# Antibody substitutions at a thioredoxin interface

## The starting design

The starting design is an antibody Fv that sits across a strand and a helix of thioredoxin from Actinomycetes. Nothing here has been assayed: the structures and all effects on binding are a model's predictions.

Target sequence: MRLELYTSAFCGACHAARGAVAEAVGLVPALEASEKDVAFSPDEAEARGIEATPTILLTDDDGTELFRAAGVPTVPQLLTAVARHLPGS

Starting design: VH: QVQLVQSGAEVKKPGASVKVSCKASGYTSTISNTNWVRQAPRQGLEWMGMINTSNGKTRYAQKFKDRVTMTRDTSTSTVYMELSSLRSEDTAVYYCARQNNEGDDGENELYWGQGTLVTVSS VL: DIVMTQTPLSLSVTPGQPASISCRSSESFYEWILPLVLYWYLHKPGQPPQLLIYLASERASGVPDRFSGSGSGTDFTLKISRVEAEDVGVYYCMQDLASRWTFGGGTKVEIK

Backbone model:
Amino acid sequence: MRLELYTSAFCGACHAARGAVAEAVGLVPALEASEKDVAFSPDEAEARGIEATPTILLTDDDGTELFRAAGVPTVPQLLTAVARHLPGS
Amino acid sequence: QVQLVQSGAEVKKPGASVKVSCKASGYTSTISNTNWVRQAPRQGLEWMGMINTSNGKTRYAQKFKDRVTMTRDTSTSTVYMELSSLRSEDTAVYYCARQNNEGDDGENELYWGQGTLVTVSS
Amino acid sequence: DIVMTQTPLSLSVTPGQPASISCRSSESFYEWILPLVLYWYLHKPGQPPQLLIYLASERASGVPDRFSGSGSGTDFTLKISRVEAEDVGVYYCMQDLASRWTFGGGTKVEIK
Repeated sequence: MRLELYTSAFCGACHAARGAVAEAVGLVPALEASEKDVAFSPDEAEARGIEATPTILLTDDDGTELFRAAGVPTVPQLLTAVARHLPGS
Repeated sequence: QVQLVQSGAEVKKPGASVKVSCKASGYTSTISNTNWVRQAPRQGLEWMGMINTSNGKTRYAQKFKDRVTMTRDTSTSTVYMELSSLRSEDTAVYYCARQNNEGDDGENELYWGQGTLVTVSS
Repeated sequence: DIVMTQTPLSLSVTPGQPASISCRSSESFYEWILPLVLYWYLHKPGQPPQLLIYLASERASGVPDRFSGSGSGTDFTLKISRVEAEDVGVYYCMQDLASRWTFGGGTKVEIK
């Protein structure tokens, strides 16, 4: 399971989004994170339908999108999404 | 104004199957989970399973996994629950409940269908 | 499988008096995250379940402030500060962990 953070240059809210993602990853051992600048990964951002920055996606190991949030979610909101999408046994 | 409209009541014989539909109208998100919950007479709420409408992946309660199939039709915003090998104890009101997984601040909205009575009698 | 143990099974309450309902999850590995996926529902005959509380303690839209939720770890409580006639029904706790819904056994609330 992965949090994918999409950012851009001169994005005022992106620092706060990085902080929220970093905190969530620190609390959940199986959770990974990546950050992608939409200017350096434009085809991927378009394929994911990224319309604003920051945008945070939760994806499974197959890359399927489970959850998304535009802007800066709280750490509890990120953890709720993780809890709801934990791998089944 | 999201509304979930379920198919009408059904009467079935033991050993038959039933397929209940749940159609969303109004704003619909392709990133959502649809859950199915039933209540038999004088019983509590019982979760049967869910389907993710974006990828079609399912999770079934252990009790139902051999008899339940959930599918979706994204073009009509409709989810189906099919329960096979019906028994009298499957007589219940069946609910769909849809939870959106899309929001600006991670908030999730939850909507319930009106319920579908399925009666299994010989 | 997760089990949600709900007590009491029923309450008979004089109007205007408080009520308290307890819910315990058998999930111990993820107990620190459980409040984030803990819900309370009211189910009245002939109606779909009505969401009362999400995030263990947040009231859903339109729910009166006489309803409050609390708890952490595996133990959760729903309180009704003053029971009214419209509060009659069966109350359920529910946990949405790993996209699996687990309901408690229910608590029937009646007016004396």

Binder residues carry the prefix HC (heavy chain) or LC (light chain), and unprefixed residues belong to the target. Numbering is sequential along each chain.

The heavy chain pairs backbone to backbone with strand residue Arg68 through HC Asn101, while HC Lys57 forms salt bridges to Asp60 and Asp62. LC Trp32, LC Ile33 and LC Leu36 cover the helix around Leu79. Farther along it, LC Ala98 and LC Ser99 hydrogen-bond to the backbone of Ala83 and Arg84, and LC Asp96 pairs with the charge of Arg84.

Each step is compared with the parent sequence, the best design up to that point.

## Step 1: HC S54K, HC G106I and LC A98D

Together, these substitutions are predicted to impair binding severely, so the parent sequence stays. In the parent, HC Ser54 grazes Glu65, HC Gly106 has no lasting contact, and LC Ala98 bonds to the Ala83 backbone and rests against Leu86. A carboxylate beside that leucine may be costly, but the variant cannot be placed reliably and no substitution is isolated.

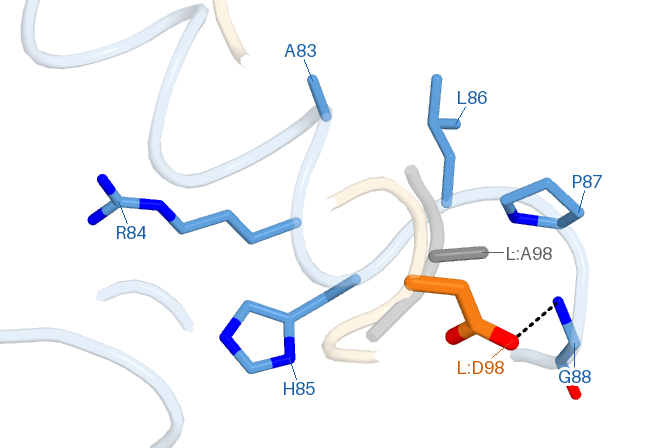
LC A98D is shown near Ala83 and Leu86, with the old side chain gray, the new one orange and target residues blue. Here and below, any dashes link polar atoms that lie close in one sampled model; the text goes by what most predictions agree on, which may be fewer bonds.

## Step 2: HC K57R, LC L36I and LC Y39F

This set is predicted to impair binding and is dropped. It alters the salt-bridging HC Lys57, the fit of LC Leu36 against Leu79 and Thr80, and LC Tyr39 at the edge of Arg84. Even conservative exchanges change shape or remove a hydroxyl, though with the new pose uncertain, the cause remains open.

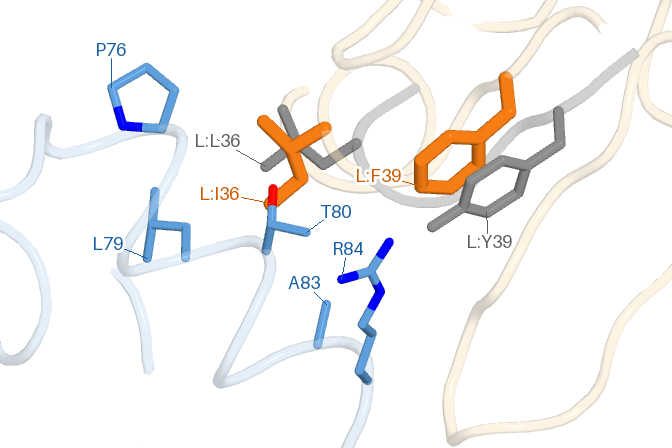
LC L36I and LC Y39F are shown with Leu79, Thr80 and Arg84.

## Step 3: HC R59I and LC V37D

The pair is predicted to impair binding greatly and is not kept. HC Arg59 originally brushes the loop from Leu86 to Gly88, and LC Val37 brushes Thr80, Ala83 and Arg84. Such light contacts hardly explain the result, and the variant has no dependable pose. Partial burial of the new aspartate is one possibility.

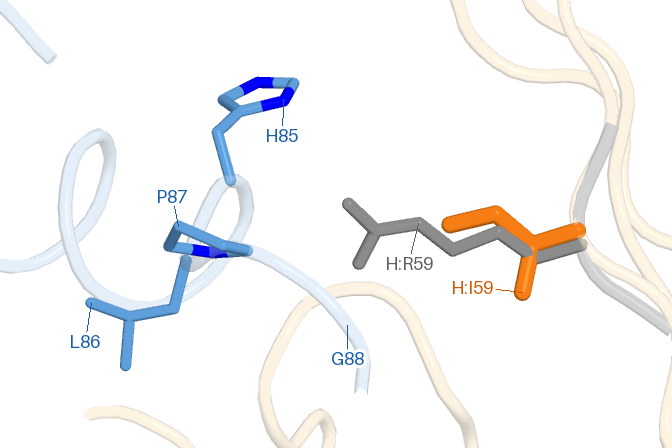
HC R59I is shown near Leu86, Pro87 and Gly88, with the variant laid onto the earlier pose.

## Step 4: HC D104F

This substitution is predicted to improve binding greatly, and the variant becomes the parent sequence. The aspartate, in CDR-H3, has no stable partner on the target. The phenylalanine nestles among Ile56, Phe67, Ala69, Pro73, Gln77 and Leu78, and its backbone hydrogen-bonds to Gln77.

These residues line a mostly nonpolar pocket between strand and helix. An aromatic ring probably suits it because it buries hydrophobic surface, whereas a carboxylate would shed water with little compensation. HC Asn101 also gains a bond to His85, while some light-chain contacts are lost.

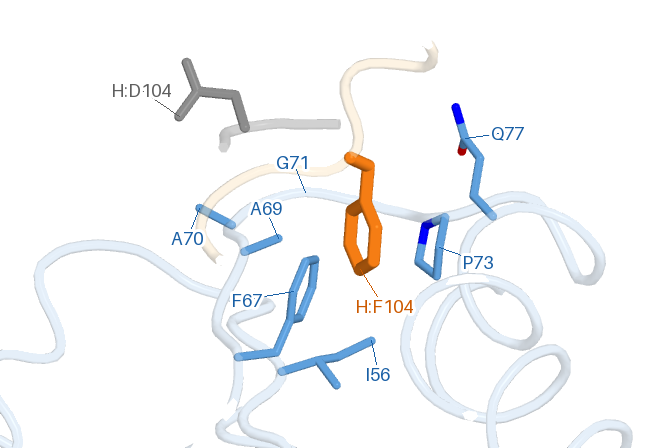
HC D104F is shown among Ile56, Phe67, Ala69, Pro73 and Gln77, with the old binder laid onto the new pose.

## Step 5: HC G103N and LC A98Q

These changes are predicted to impair binding, so neither is retained. HC Gly103 pairs with the Arg68 backbone, but asparagine only skims Ala69 and Ala70, and its neighbours now bond to Ala70. This suggests that the loop has slipped along the strand. LC Gln98 keeps the alanine's contacts and adds bonds to the Leu86 and Pro87 backbone, while HC Lys57 loses its salt bridges.

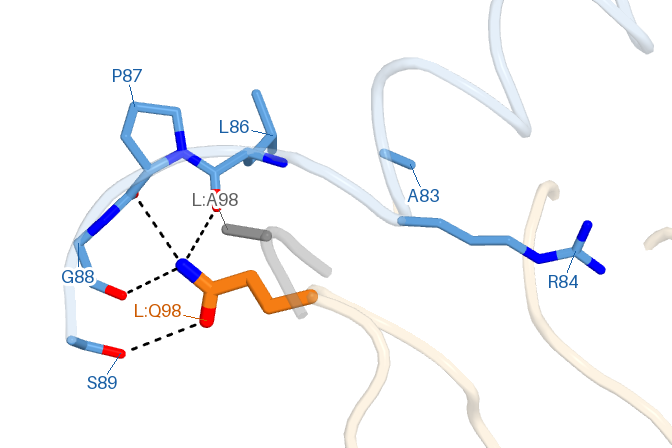
LC A98Q is shown beside Ala83, Leu86 and Pro87.

## Step 6: HC F104H

Histidine here is predicted to impair binding, and phenylalanine stays. The packing within the pocket gives way to a hydrogen bond to the Ala70 backbone. Histidine is aromatic but smaller and more polar, so the pocket appears to reward hydrophobic bulk more than a ring as such.

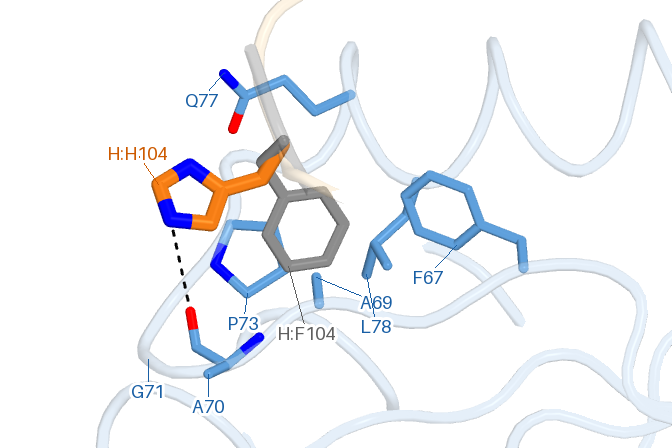
HC F104H is shown with Phe67, Ala70, Pro73 and Gln77.

## Step 7: HC I31Y, HC N52L and HC N101Y

The combination is predicted to impair binding sharply and is discarded. HC Tyr31 gains a hydrogen bond to Arg68 but gives up packing against Glu65, and HC Leu52 remains as peripheral as the asparagine. HC Tyr101 lies against Leu66 and Phe67, without the former bonds to Arg84, His85 and the Arg68 backbone. Losing that strand pairing plausibly contributes.

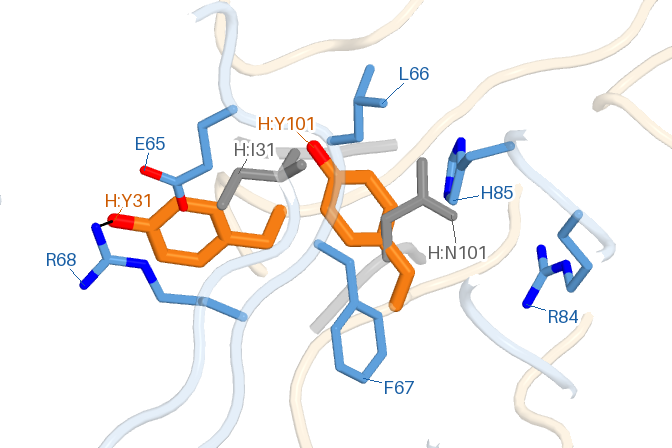
HC N101Y and HC I31Y are shown along Glu65, Leu66, Phe67 and Arg68.

## Step 8: HC N101F and LC L97F

Introducing both phenylalanines is predicted to impair binding, and the parent sequence stands. HC Phe101 preserves the Arg68 backbone bond and the packing with Phe67 and His85, but cannot make the asparagine's hydrogen bonds to Arg84 and His85. LC Phe97 extends from Ala83 to Leu86. HC Gln99 also releases Arg84, so poorer engagement of that arginine may matter.

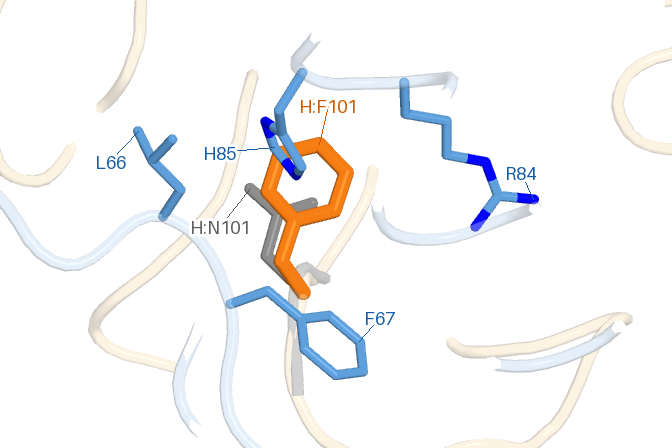
HC N101F is shown near Phe67, Arg84 and His85.

## Step 9: HC N52R and LC I33L

This pair is predicted to improve binding, and both enter the parent sequence. The longer HC Arg52 packs against Leu66, which asparagine scarcely reaches, while LC Leu33 keeps the isoleucine's contact with Ala83. Elsewhere, HC Ile31 picks up Leu66 and LC Tyr30 regains Leu86. Added packing may outweigh the loss of the Asp60 salt bridge and of hydrogen bonds to Arg84, but neither substitution can be credited alone.

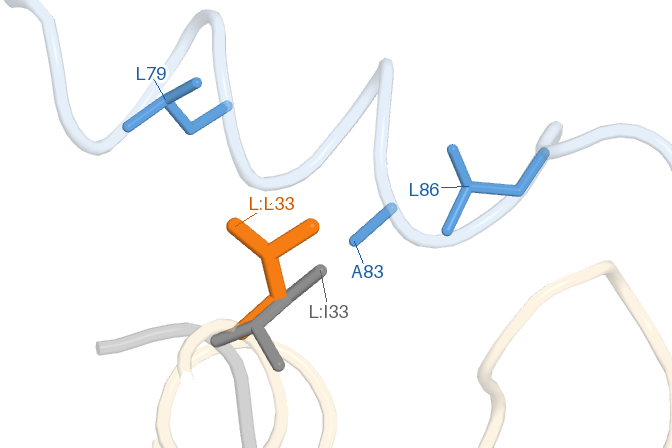
LC I33L is shown with Leu79, Ala83 and Leu86.

## Step 10: HC N33D, HC G103P and HC N108Q

These substitutions are predicted to impair binding and are left behind. HC Asp33 trades a faint touch on His85 for a salt bridge to Arg84, and HC Gln108 loses a marginal contact with that arginine. HC Pro103 meets Arg84 instead of pairing with Arg68, and HC Asn101 also lets go of the strand. Proline restricts the backbone and lacks an amide hydrogen, either of which could disrupt the pairing.

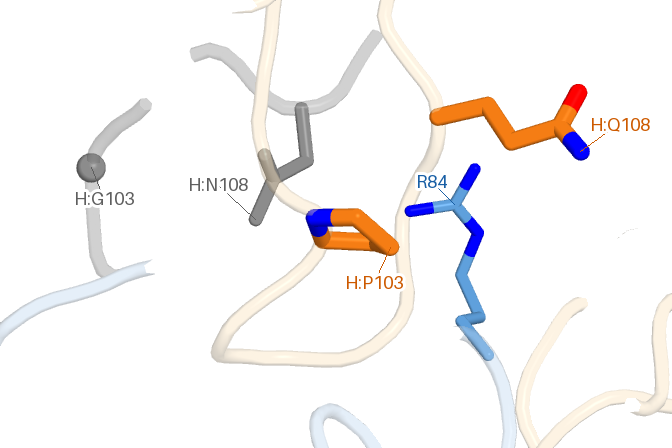
HC G103P and HC N108Q are shown near Arg84, with the old binder laid onto the new pose.

## Step 11: HC E102A, HC E109D and LC W32L

This variant is predicted to impair binding heavily, leaving the parent sequence in place. HC Ala102 loses the glutamate's packing against Arg68 and only grazes the helix. LC Leu32 no longer reaches Leu27 and Val28 as tryptophan does, and neither acid at HC position 109 holds a contact. Shortening side chains at separate parts of the interface probably loosens the fit.

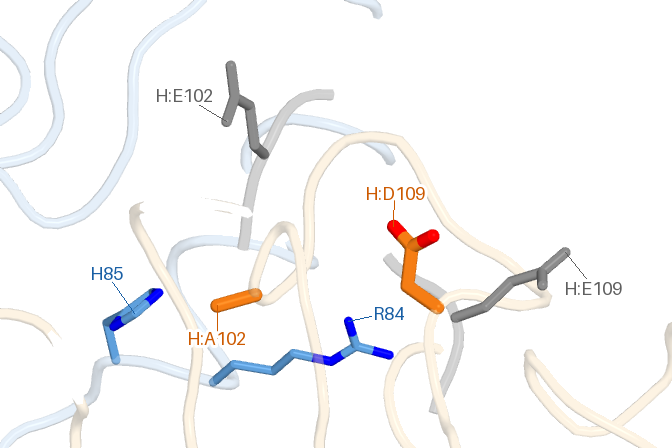
HC E102A and HC E109D are shown near Arg84 and His85, with the old binder laid onto the new pose.

## Step 12: HC N101F

Alone, this substitution is predicted to leave binding about the same, and it is not adopted. Phenylalanine keeps the Phe67 contact and the Arg68 backbone bond and adds packing against His85. Unlike in step 8, the parent's asparagine has no side-chain hydrogen bonds to the target to forfeit, which may make the exchange an even one.

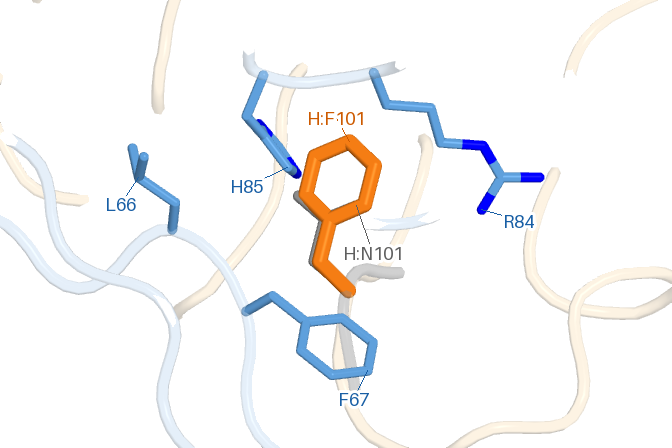
HC N101F is shown with Leu66, Phe67, Arg84 and His85.

## Step 13: HC N101F, HC G106I and HC E109D

Combined, these are predicted to improve binding, and all are carried forward. HC Phe101 retains the strand contacts while reaching Arg84 and His85. Previously unengaged positions join in: HC Ile106 lies against Thr80, and HC Asp109 forms a salt bridge with Arg84.

Since HC N101F alone is neutral, the gain seems to need one or both of its companions. Each appeared earlier in a rejected set, showing that a group's outcome need not apply to every member.

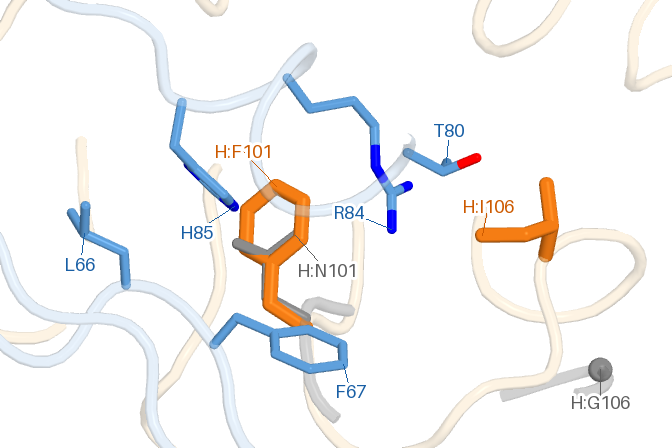
HC N101F and HC G106I are shown with Phe67, Thr80, Arg84 and His85.

## Step 14: LC L97F and LC A98R

Binding is predicted to be essentially unchanged, so the parent sequence remains. Both positions keep their contacts, with LC Phe97 adding Leu86 and LC Arg98 bonding to the Pro87 backbone. Losses elsewhere may offset this: HC Arg59 releases the Leu86 backbone, and LC Val37 leaves Arg84. This edge seems to have room for larger side chains without rewarding them.

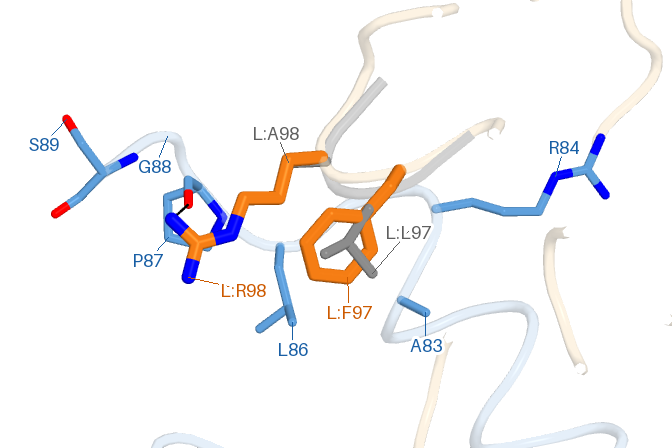
LC A98R and LC L97F are shown beside Ala83, Leu86 and Pro87.

## Step 15: HC R52E, LC Y30G and LC L97N

The set is predicted to impair binding strongly and is rejected. HC Arg52 touches the target only lightly in this parent, and glutamate makes no lasting contact. LC Gly30 removes the ring that covers Leu86, while LC Asn97 replaces packing against Ala83 with glancing contacts. Uncovering this nonpolar patch is a likely cost, although the charge reversal may contribute.

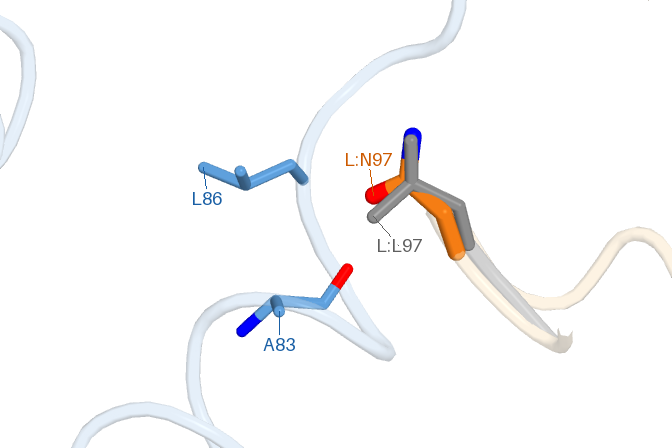
LC L97N is shown with Ala83 and Leu86.

## Step 16: HC Q99P and LC A98V

These two are predicted to impair binding by a wide margin, and neither is kept. LC Val98 preserves the alanine's contacts and adds Pro87. HC Pro99 itself loses only a faint contact with Arg84, yet HC Phe101 and HC Gly103 lose their Arg68 backbone bonds, and HC Asp109 its salt bridge. Proline at the base of CDR-H3 may reshape the whole loop.

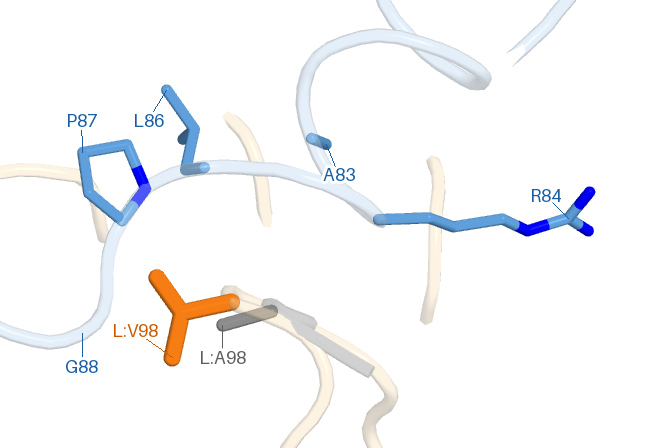
LC A98V is shown near Ala83, Leu86 and Pro87.

## Step 17: LC V37D

Aspartate at this position is predicted to impair binding, so valine stays. Valine packs against Arg84, whereas aspartate merely skirts Thr80, Ala83 and Arg84 and forms no salt bridge. HC Phe101 also loses its Arg84 contact. A nearby opposite charge apparently does not make up for the lost nonpolar packing.

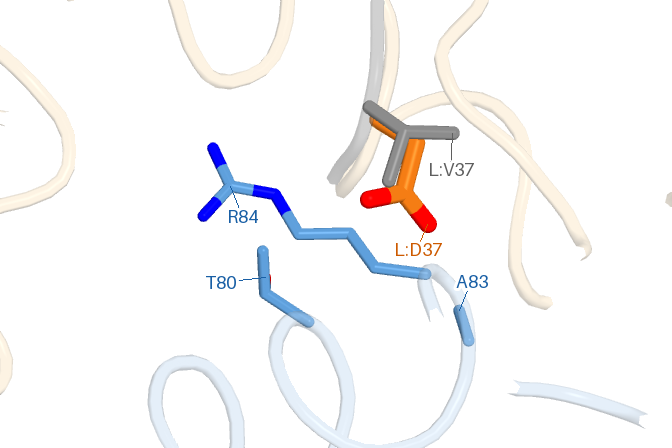
LC V37D is shown with Thr80, Ala83 and Arg84.

## Step 18: HC N55D

The substitution is predicted to make little difference to binding and is not taken up. Both side chains just brush Thr64. HC Arg52 gains a salt bridge to Asp60 as HC Lys57 loses one to Asp62, and these changes may roughly cancel.

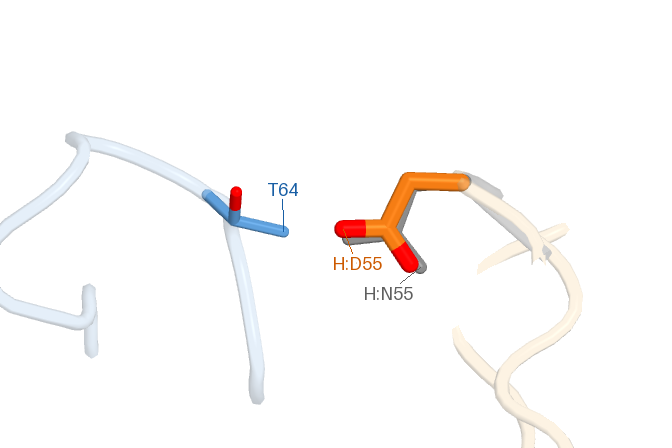
HC N55D is shown beside Thr64.

## The resulting design

The best design is the one from step 13, carrying HC N52R, HC N101F, HC D104F, HC G106I, HC E109D and LC I33L. Together they are predicted to improve binding greatly over the start, and the interface is modelled with confidence.

Final design: VH: QVQLVQSGAEVKKPGASVKVSCKASGYTSTISNTNWVRQAPRQGLEWMGMIRTSNGKTRYAQKFKDRVTMTRDTSTSTVYMELSSLRSEDTAVYYCARQNFEGFDIENDLYWGQGTLVTVSS VL: DIVMTQTPLSLSVTPGQPASISCRSSESFYEWLLPLVLYWYLHKPGQPPQLLIYLASERASGVPDRFSGSGSGTDFTLKISRVEAEDVGVYYCMQDLASRWTFGGGTKVEIK

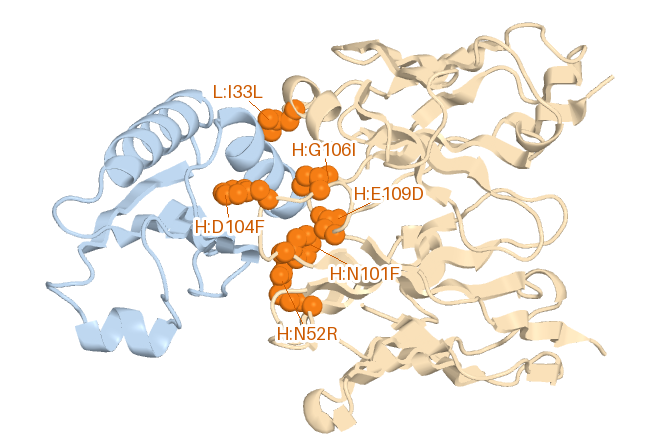
The whole final complex is shown with the target pale blue, the binder pale orange and side chains that differ from the start as orange spheres.

## What this target wants from a binder

The predictions most clearly favor a large hydrophobic side chain at HC position 104, in the pocket lined by Phe67, Ala69, Pro73 and Gln77. Phenylalanine outperforms both aspartate and histidine there. They also favor backbone pairing with Arg68 through HC Gly103 and HC position 101, where asparagine or phenylalanine serves.

Along the helix and nearby loops, the favored design offers nonpolar cover: HC Ile106 on Thr80, LC Trp32 on Leu27, Val28 and Leu79, LC Leu36 on Leu79 and Thr80, LC Leu33 and LC Leu97 on Ala83, and LC Tyr30 on Leu86. Arg84 receives packing from LC Val37, a countercharge from HC Asp109 and backbone bonding from LC Ser99. Most of these preferences rest on grouped substitutions or modelled contacts alone, so they are less certain.

The predictions argue against aspartate at LC position 37 and, more tentatively, against proline at HC positions 99 and 103, an acid at LC position 98, and trimming the CDR-L1 aromatics. New polar contacts tend not to help when they come at the expense of pocket packing or strand pairing.